Biochemist: The target is an ASCH domain-containing protein from the Parcubacteria group: MDSKAKKYILRFNQSNADSVYSFETLRRGAKRIETRAATEKYRRIRAGDTLVFVCGENKFERRVKKTSLFRSINAMLRKYRVKDIMPDRFLKKELENAYNSYTGYKDKIKRFGLVAFEIG

The starting nanobody, numbered sequentially along its chain, is: EVQLVESGGGLVQPGGSLRLSCAASGFDFELAMLSWVRQAPGKGLEWVATILQVLNIIDYVDSVKGRFTISRDNAKKSLYLQMNSLRAEDTAVYYCARLNVGTYEISYRGQGTLVTVSS

Predicted starting complex, target first:
Amino acid sequence: MDSKAKKYILRFNQSNADSVYSFETLRRGAKRIETRAATEKYRRIRAGDTLVFVCGENKFERRVKKTSLFRSINAMLRKYRVKDIMPDRFLKKELENAYNSYTGYKDKIKRFGLVAFEIG
Amino acid sequence: EVQLVESGGGLVQPGGSLRLSCAASGFDFELAMLSWVRQAPGKGLEWVATILQVLNIIDYVDSVKGRFTISRDNAKKSLYLQMNSLRAEDTAVYYCARLNVGTYEISYRGQGTLVTVSS
């Protein structure tokens, strides 16, 4: 399995504090769930694949343990707690506000849904 | 449950010093964005200082730069504000607060501790 696993680059915006925070909490192991709008690129990622997290010149790799697709934020939050996705948030409204603050992300989530990656 | 409990306030003369403490519980202290905010009598909340260890952020409002120092002790889950060269305009109720990263919205705030700077 590992010899045939694919690598996917997941970029974080070094100019956005929320994005850098997500990157750092993933690197430290405090954040174990990474989410993306489920566009074609991210829908292809499978358990056993490697995610290469990149923020500016900093990068690290994690193995995907599980992927889950969701039609909406509500569907995703039936499985995961807000703090599992954004360690500094506790309320659904706070998570929604964060997603909605990213240009175009609300529309991408509406069109494509969400994918969650549980990482090892 | 989240708790933030401030202490160390009191009456002090101009030019004096105080050290405020905030005992935190109920959340991951090391990952939290923590601030001191204050409210002078009859006025709104004013942001004073912020520390976010994960991003190496320490910031102050201009009026306290060089006089106040924010710090944290992860083992004790405690936030501190060392206040030197105190002035009458520093009189306020000081609150320990946890903020959301990126938005700087207050997610939790303690009950406050009163600092009075007066002759």

Structural biologist: Every structure and effect on binding here is a computed judgment of a predicted interface, not a measurement.

Biochemist: The first trial is G102K, in the nanobody's CDR3. What happens?

Structural biologist: It is predicted to be very harmful. Glycine only grazes target A17 and D18, and with lysine the nanobody can't be placed reliably on the target. The loop may lack room for a long side chain, or need glycine's backbone flexibility. The starting design remains the parent, the best so far, on which the next trial builds.

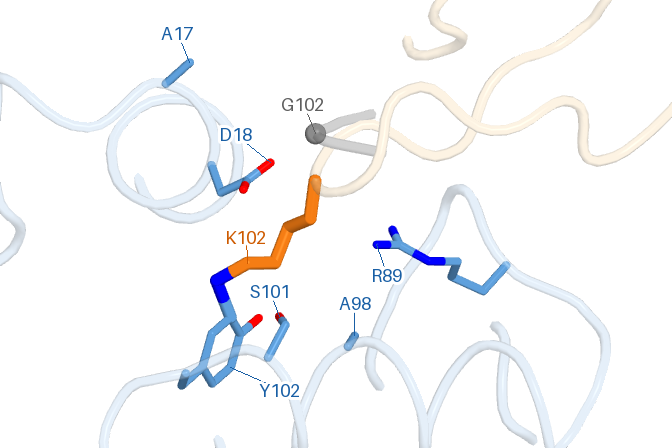
G102K, with the old residue gray, the new side chain orange, and target residues, including A17, D18 and R89, blue. Throughout, dashed lines are the polar contacts of just the one model drawn; some don't hold up in repeat predictions, and the text doesn't count them.

Biochemist: What about L55W+V101R, in CDR2 and CDR3?

Structural biologist: A large predicted loss. In the parent, L55 rests against target V20 and Y21, while V101 contacts target A17, Y21 and D88 and hydrogen-bonds through its backbone to D88 and R89. The variant has no dependable binding mode. Both replacements are bulkier, but this trial can't divide the blame.

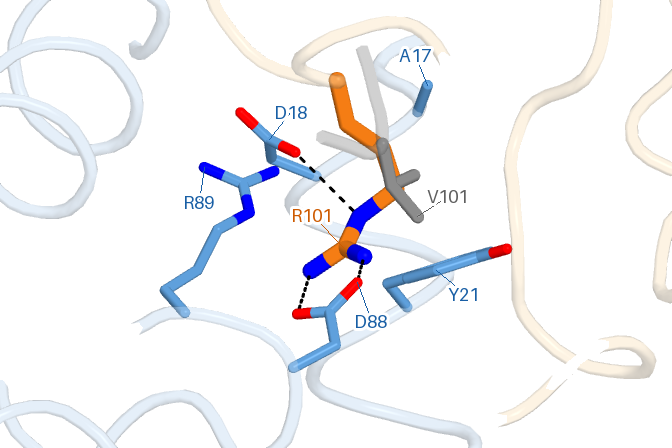
V101R among target A17, D18, Y21, D88 and R89.

Biochemist: And L52I, in CDR2?

Structural biologist: That is predicted to be strongly harmful. Binder L52 lies against target Y21, and with isoleucine the whole complex becomes uncertain. The two side chains match in size, but isoleucine branches nearer the backbone, so shape seems to matter as well as hydrophobicity.

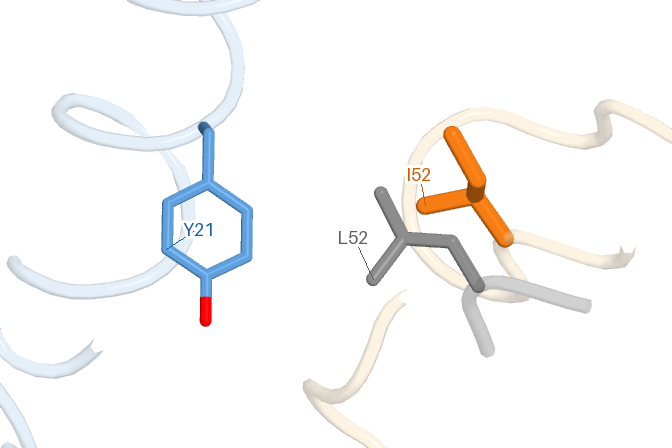
L52I beside target Y21.

Biochemist: How does V101E fare?

Structural biologist: It gives a predicted loss. The variant's placement is too doubtful for reading new contacts. Glutamate would put a charge where valine meets target A17 and Y21, and close to acidic D88, which plausibly repels it.

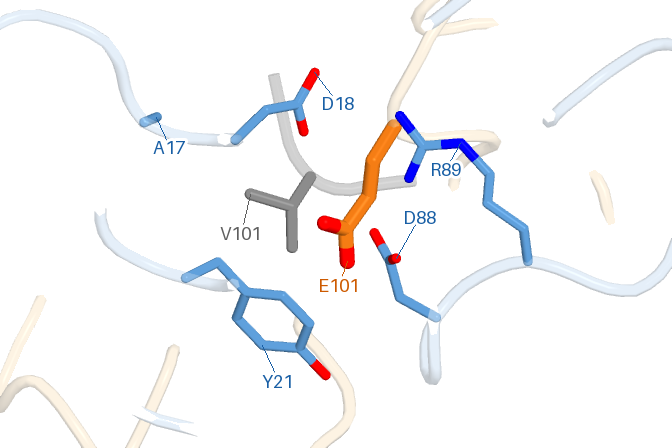
V101E overlaid on the parent's pose, with target A17, Y21, D88 and R89.

Biochemist: What does L55R do?

Structural biologist: The predicted loss is large. Leucine provides a nonpolar partner for target V20 and Y21, whereas arginine yields no trustworthy complex. My inference is that a long, charged side chain suits this hydrophobic stretch of helix poorly.

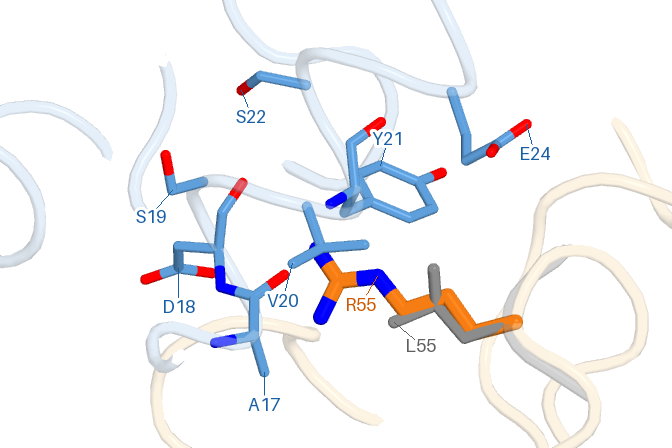
L55R overlaid on the parent's pose, near target V20, Y21 and E24.

Biochemist: And next door, V54E?

Structural biologist: It is predicted to be very harmful too. Binder V54 sits against target Y21, E24 and R28, and no convincing arrangement emerges with glutamate. In principle it could pair with R28, but repulsion from E24 and the cost of partly burying a charge may outweigh that.

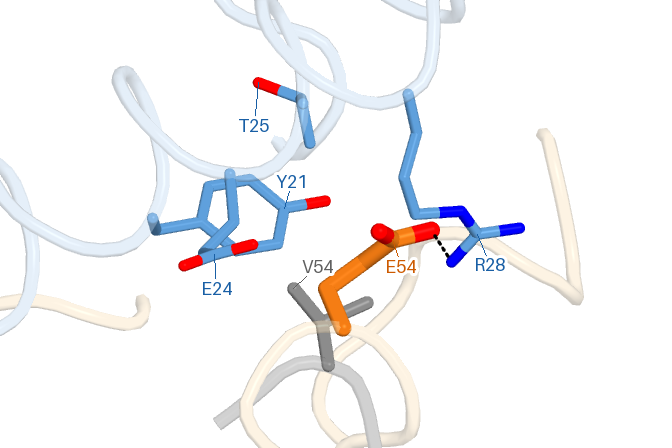
V54E with target Y21, E24, T25 and R28.

Biochemist: What comes of L52H+V101A?

Structural biologist: A large predicted loss, with no reliable placement. Both parent residues touch target Y21. Histidine makes one more polar and alanine shortens the other, so the nonpolar surroundings of that ring probably suffer, though the two effects can't be separated.

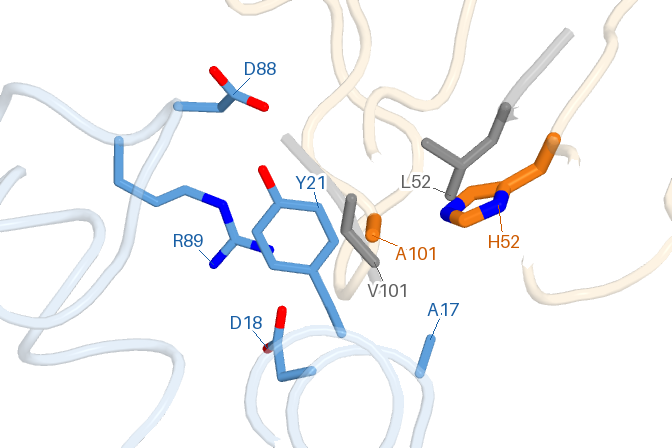
L52H+V101A with target A17, Y21, D88 and R89.

Biochemist: How about R98W, at the start of CDR3?

Structural biologist: This is predicted to be helpful. Arginine only brushes target F90, while tryptophan lies against F90 and D88 and hydrogen-bonds to the D88 backbone. A broad ring may simply fit this loop better. Elsewhere, binder V2 reaches F90, binder E105 gains a hydrogen bond to target N97, and binder N100 trades its hydrogen bond with target E94 for one to the D88 backbone. R98W is carried forward.

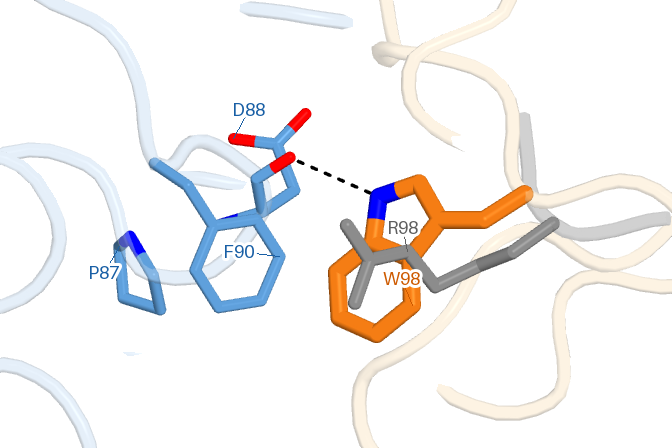
R98W beside target P87, D88 and F90.

Biochemist: On that parent, what does V54I+W98H do?

Structural biologist: It brings a predicted gain and becomes the parent. Binder I54 still touches target Y21 and E24, and rests against R28 where valine had a backbone hydrogen bond. Binder H98 keeps contact with target D88 and F90 but lacks tryptophan's hydrogen bond, and binder S107 loses one to target E94. The contacts don't readily explain the gain, and this trial can't credit either substitution alone.

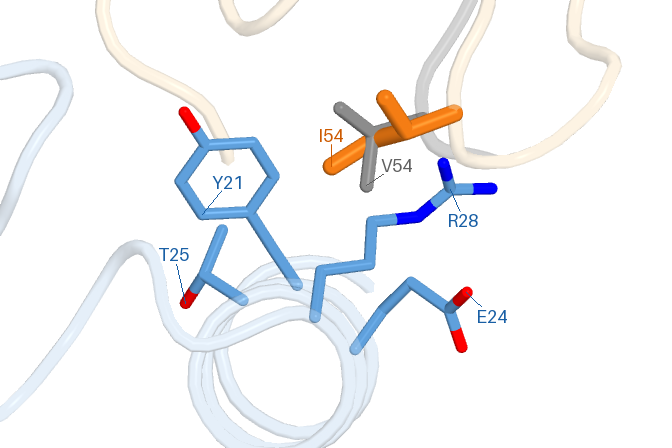
V54I with target Y21, E24, T25 and R28.

Biochemist: What about V101R by itself?

Structural biologist: It is predicted to be very harmful. Arginine forms salt bridges with target D18 and D88, but sits near the like charge of R89 and loses valine's backbone hydrogen bonds to D88 and R89. Binder I54 gains target T25, while binder L52, L55 and H98 part from target Y21, E24 and D88, respectively. Salt bridges apparently can't make up for the disturbed fit.

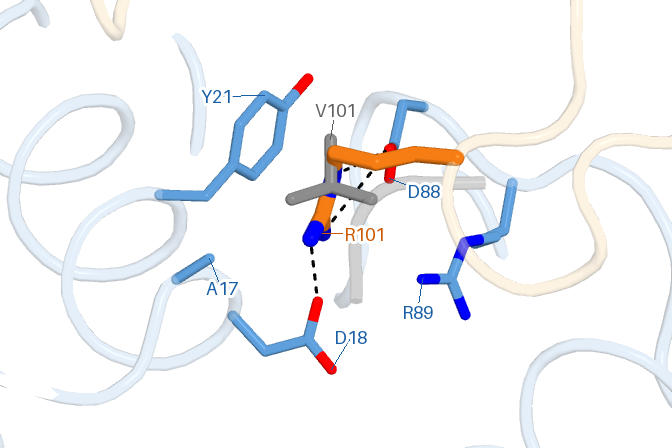
V101R near target D18, Y21, D88 and R89.

Biochemist: And N100L, in the same loop?

Structural biologist: That is predicted to be helpful, and joins the parent. Leucine gives up asparagine's hydrogen bond to the target D88 backbone and nestles against D88, R89 and E94. Charged side chains have nonpolar stems, which leucine may exploit. Binder T103 and S107 also gain hydrogen bonds to target R89 and E94, respectively, although binder H98 loses its packing with target F90, as does binder V101 with D88.

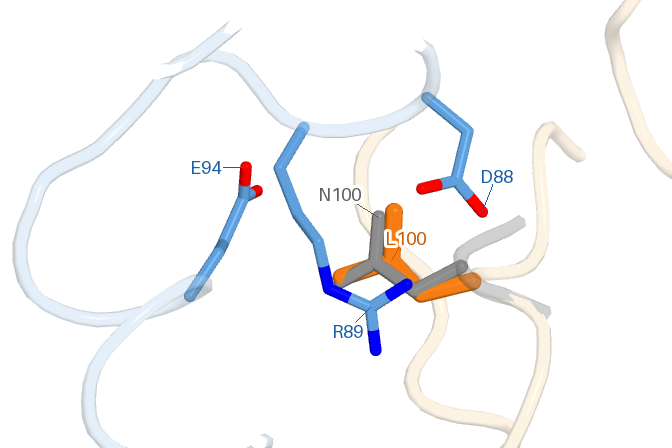
N100L among target D88, R89 and E94.

Biochemist: Back in CDR2, how does L52W fare?

Structural biologist: The result is a large predicted loss. Tryptophan keeps target Y21 and adds A17, but its bulk seems to shift its neighbors. Binder L31 loses its backbone hydrogen bond to Y21 and its contact with target A30, and binder I54 leaves target R28. New contacts, including a salt bridge from binder E30 to R28, don't compensate.

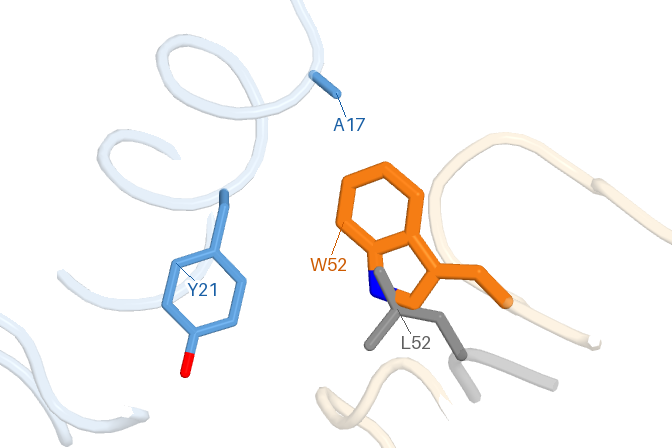
L52W beside target A17 and Y21.

Biochemist: What happens with the reversion I54V?

Structural biologist: It is predicted to be harmless, with about no change, so the parent keeps I54. Valine retains target E24 but not Y21 or R28, and binder L31 slips off target A30. Those contacts seem dispensable here. This hints that W98H mattered more in the earlier pair, although N100L has since changed the background.

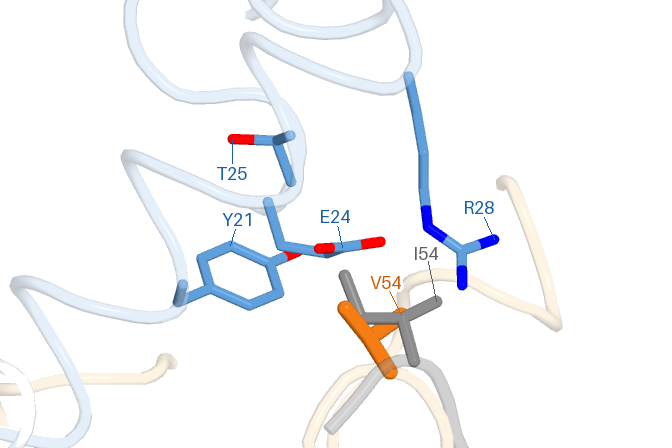
I54V with target Y21, E24, T25 and R28.

Biochemist: What about L55Q+L99W?

Structural biologist: Together they are predicted to be strongly harmful, leaving no credible complex. Parent L55 covers target V20, Y21 and E24, while L99, in CDR3, has no consistent target contact. Glutamine may weaken the nonpolar patch, or tryptophan may distort the loop, and either could be responsible.

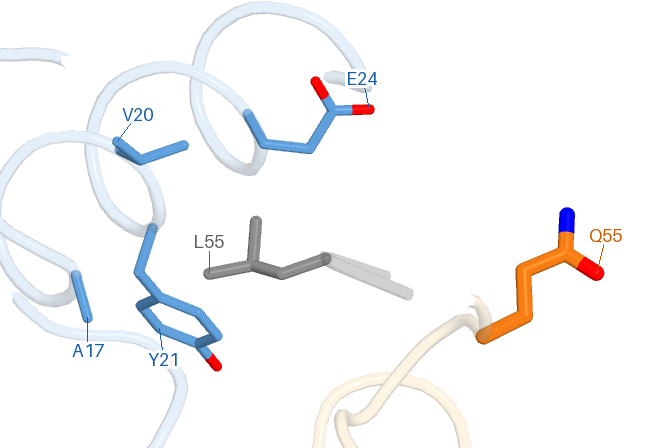
L55Q overlaid on the parent's pose, with target A17, V20, Y21 and E24.

Biochemist: And V101D?

Structural biologist: A large predicted loss. Valine fits against target A17 and Y21, with its backbone bonded to D88 and R89, whereas the aspartate variant can't be positioned with confidence. As with glutamate, a carboxylate near target D18 and D88 is probably unwelcome. Since arginine also does badly, the position seems to prefer something compact and uncharged.

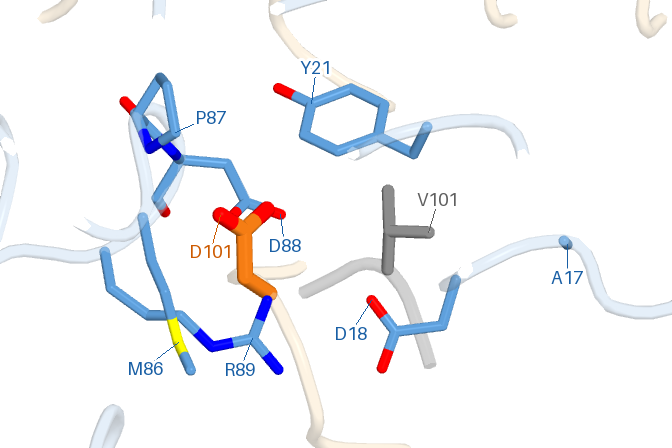
V101D overlaid on the parent's pose, near target A17, D18, Y21, D88 and R89.

Biochemist: In CDR1, what does F27Q+L31H do?

Structural biologist: The pair is predicted to be very harmful, though the local contacts don't show why. Binder Q27 still touches target F90, and binder H31 keeps target A30 and the backbone hydrogen bond to Y21. Farther off, CDR3 loses hydrogen bonds to target R89 and N97, while binder E30 gains a salt bridge with target R28. Polar replacements may make the same contacts less favorable, but neither is tested alone.

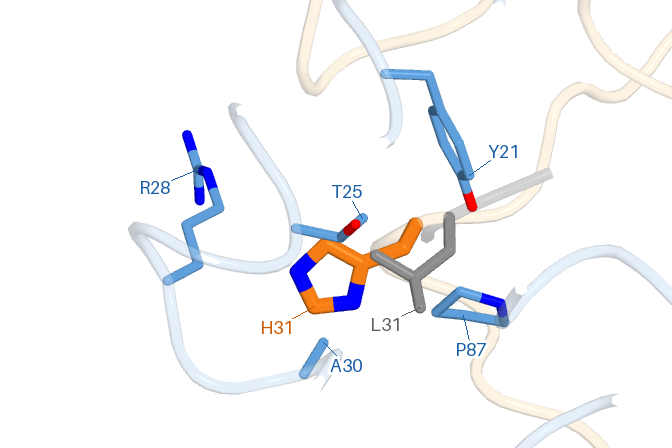
L31H among target Y21, T25, R28, A30 and P87.

Biochemist: How about L52N+I54V?

Structural biologist: It gives a large predicted loss. Binder N52 hardly reaches target Y21, and V54 keeps target Y21 and E24 but not R28. Contacts also reshuffle in CDR3, where H98 and L100 leave target D88. Because I54V alone is about neutral on this parent, L52N is the likely cause, presumably by uncovering the tyrosine ring.

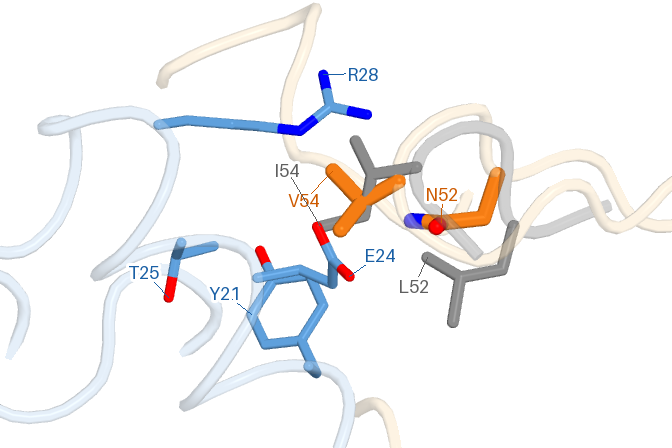
L52N+I54V with target Y21, E24, T25 and R28.

Biochemist: What does V101R do now that the parent carries L100?

Structural biologist: Again it is predicted to be very harmful. The salt bridges to target D18 and D88 reappear, as does the close approach to positive R89, and valine's backbone hydrogen bonds vanish. Binder H98 regains target F90, but it and binder L100 lose D88. The repetition suggests that the backbone bonds, and the fit allowing them, are worth more than the charge pairs.

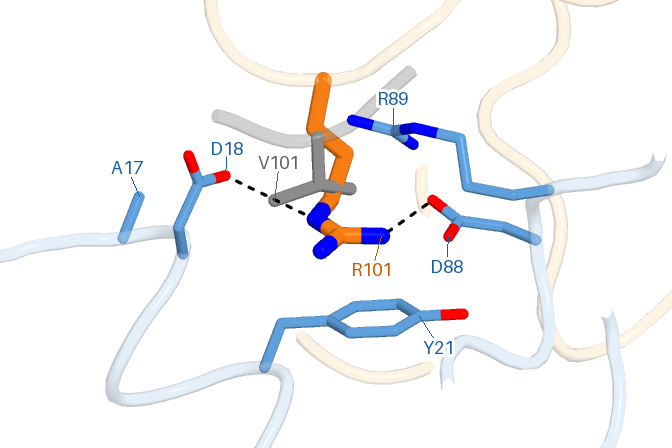
V101R surrounded by target A17, D18, Y21, D88 and R89.

Biochemist: And T103Q, farther along CDR3?

Structural biologist: That is a predicted loss. Threonine hydrogen-bonds to target R89, whereas glutamine only skims target R89, N97, A98 and S101. Binder E105 also loses its hold on N97, and binder L100 its contact with target D88. Glutamine's polar group probably sits too far out to replace the short hydroxyl.

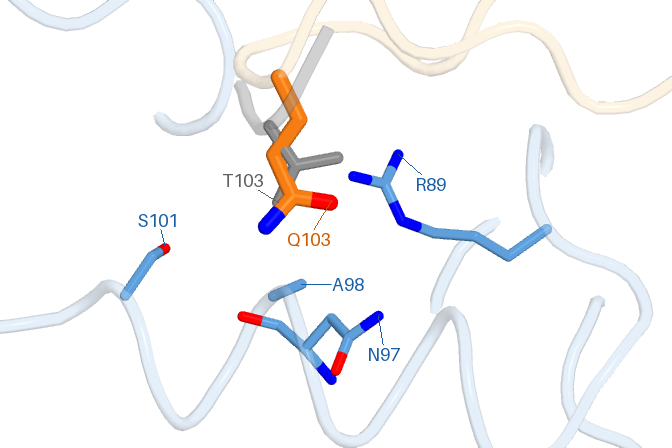
T103Q near target R89, N97, A98 and S101.

Biochemist: Which design is best overall?

Structural biologist: The one carrying V54I+R98H+N100L, a large predicted gain over the start, with a confidently modelled interface: EVQLVESGGGLVQPGGSLRLSCAASGFDFELAMLSWVRQAPGKGLEWVATILQILNIIDYVDSVKGRFTISRDNAKKSLYLQMNSLRAEDTAVYYCAHLLVGTYEISYRGQGTLVTVSS

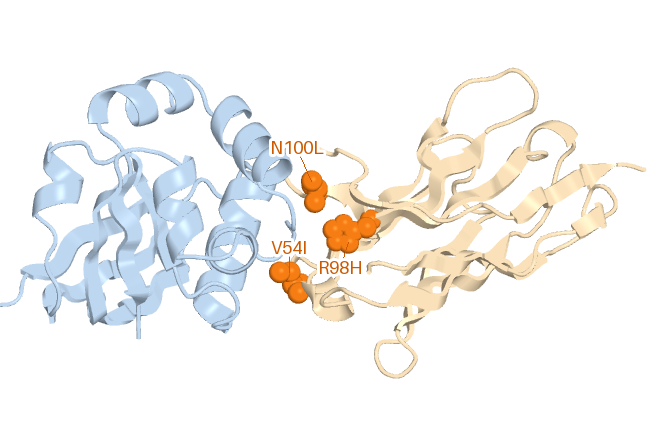
The whole final complex, with the target pale blue, the binder pale orange, and side chains that differ from the start as orange spheres.

Biochemist: So what does this target want from a binder?

Structural biologist: The predictions favor a closely fitted nonpolar cluster around target Y21: leucines at binder 52 and 55, isoleucine or valine at 54, and valine at 101, with binder L31 adding a backbone hydrogen bond. Binder V101 also links this cluster to the target's loop through backbone hydrogen bonds to D88 and R89.

Along that loop, they favor histidine or tryptophan over arginine at binder 98, leucine over asparagine at 100, and threonine at 103. Binder F27 and Y108 lie against target F90, while binder E105 and S107 hydrogen-bond to target N97 and E94, though none of these is tested individually.

They disfavor either charge at binder 101, glutamate at 54, arginine at 55, lysine in place of G102, making 27 and 31 polar together, and every replacement tried for L52. Above all, they favor preserving the nonpolar fit and backbone hydrogen bonds of V101 over trading them for salt bridges.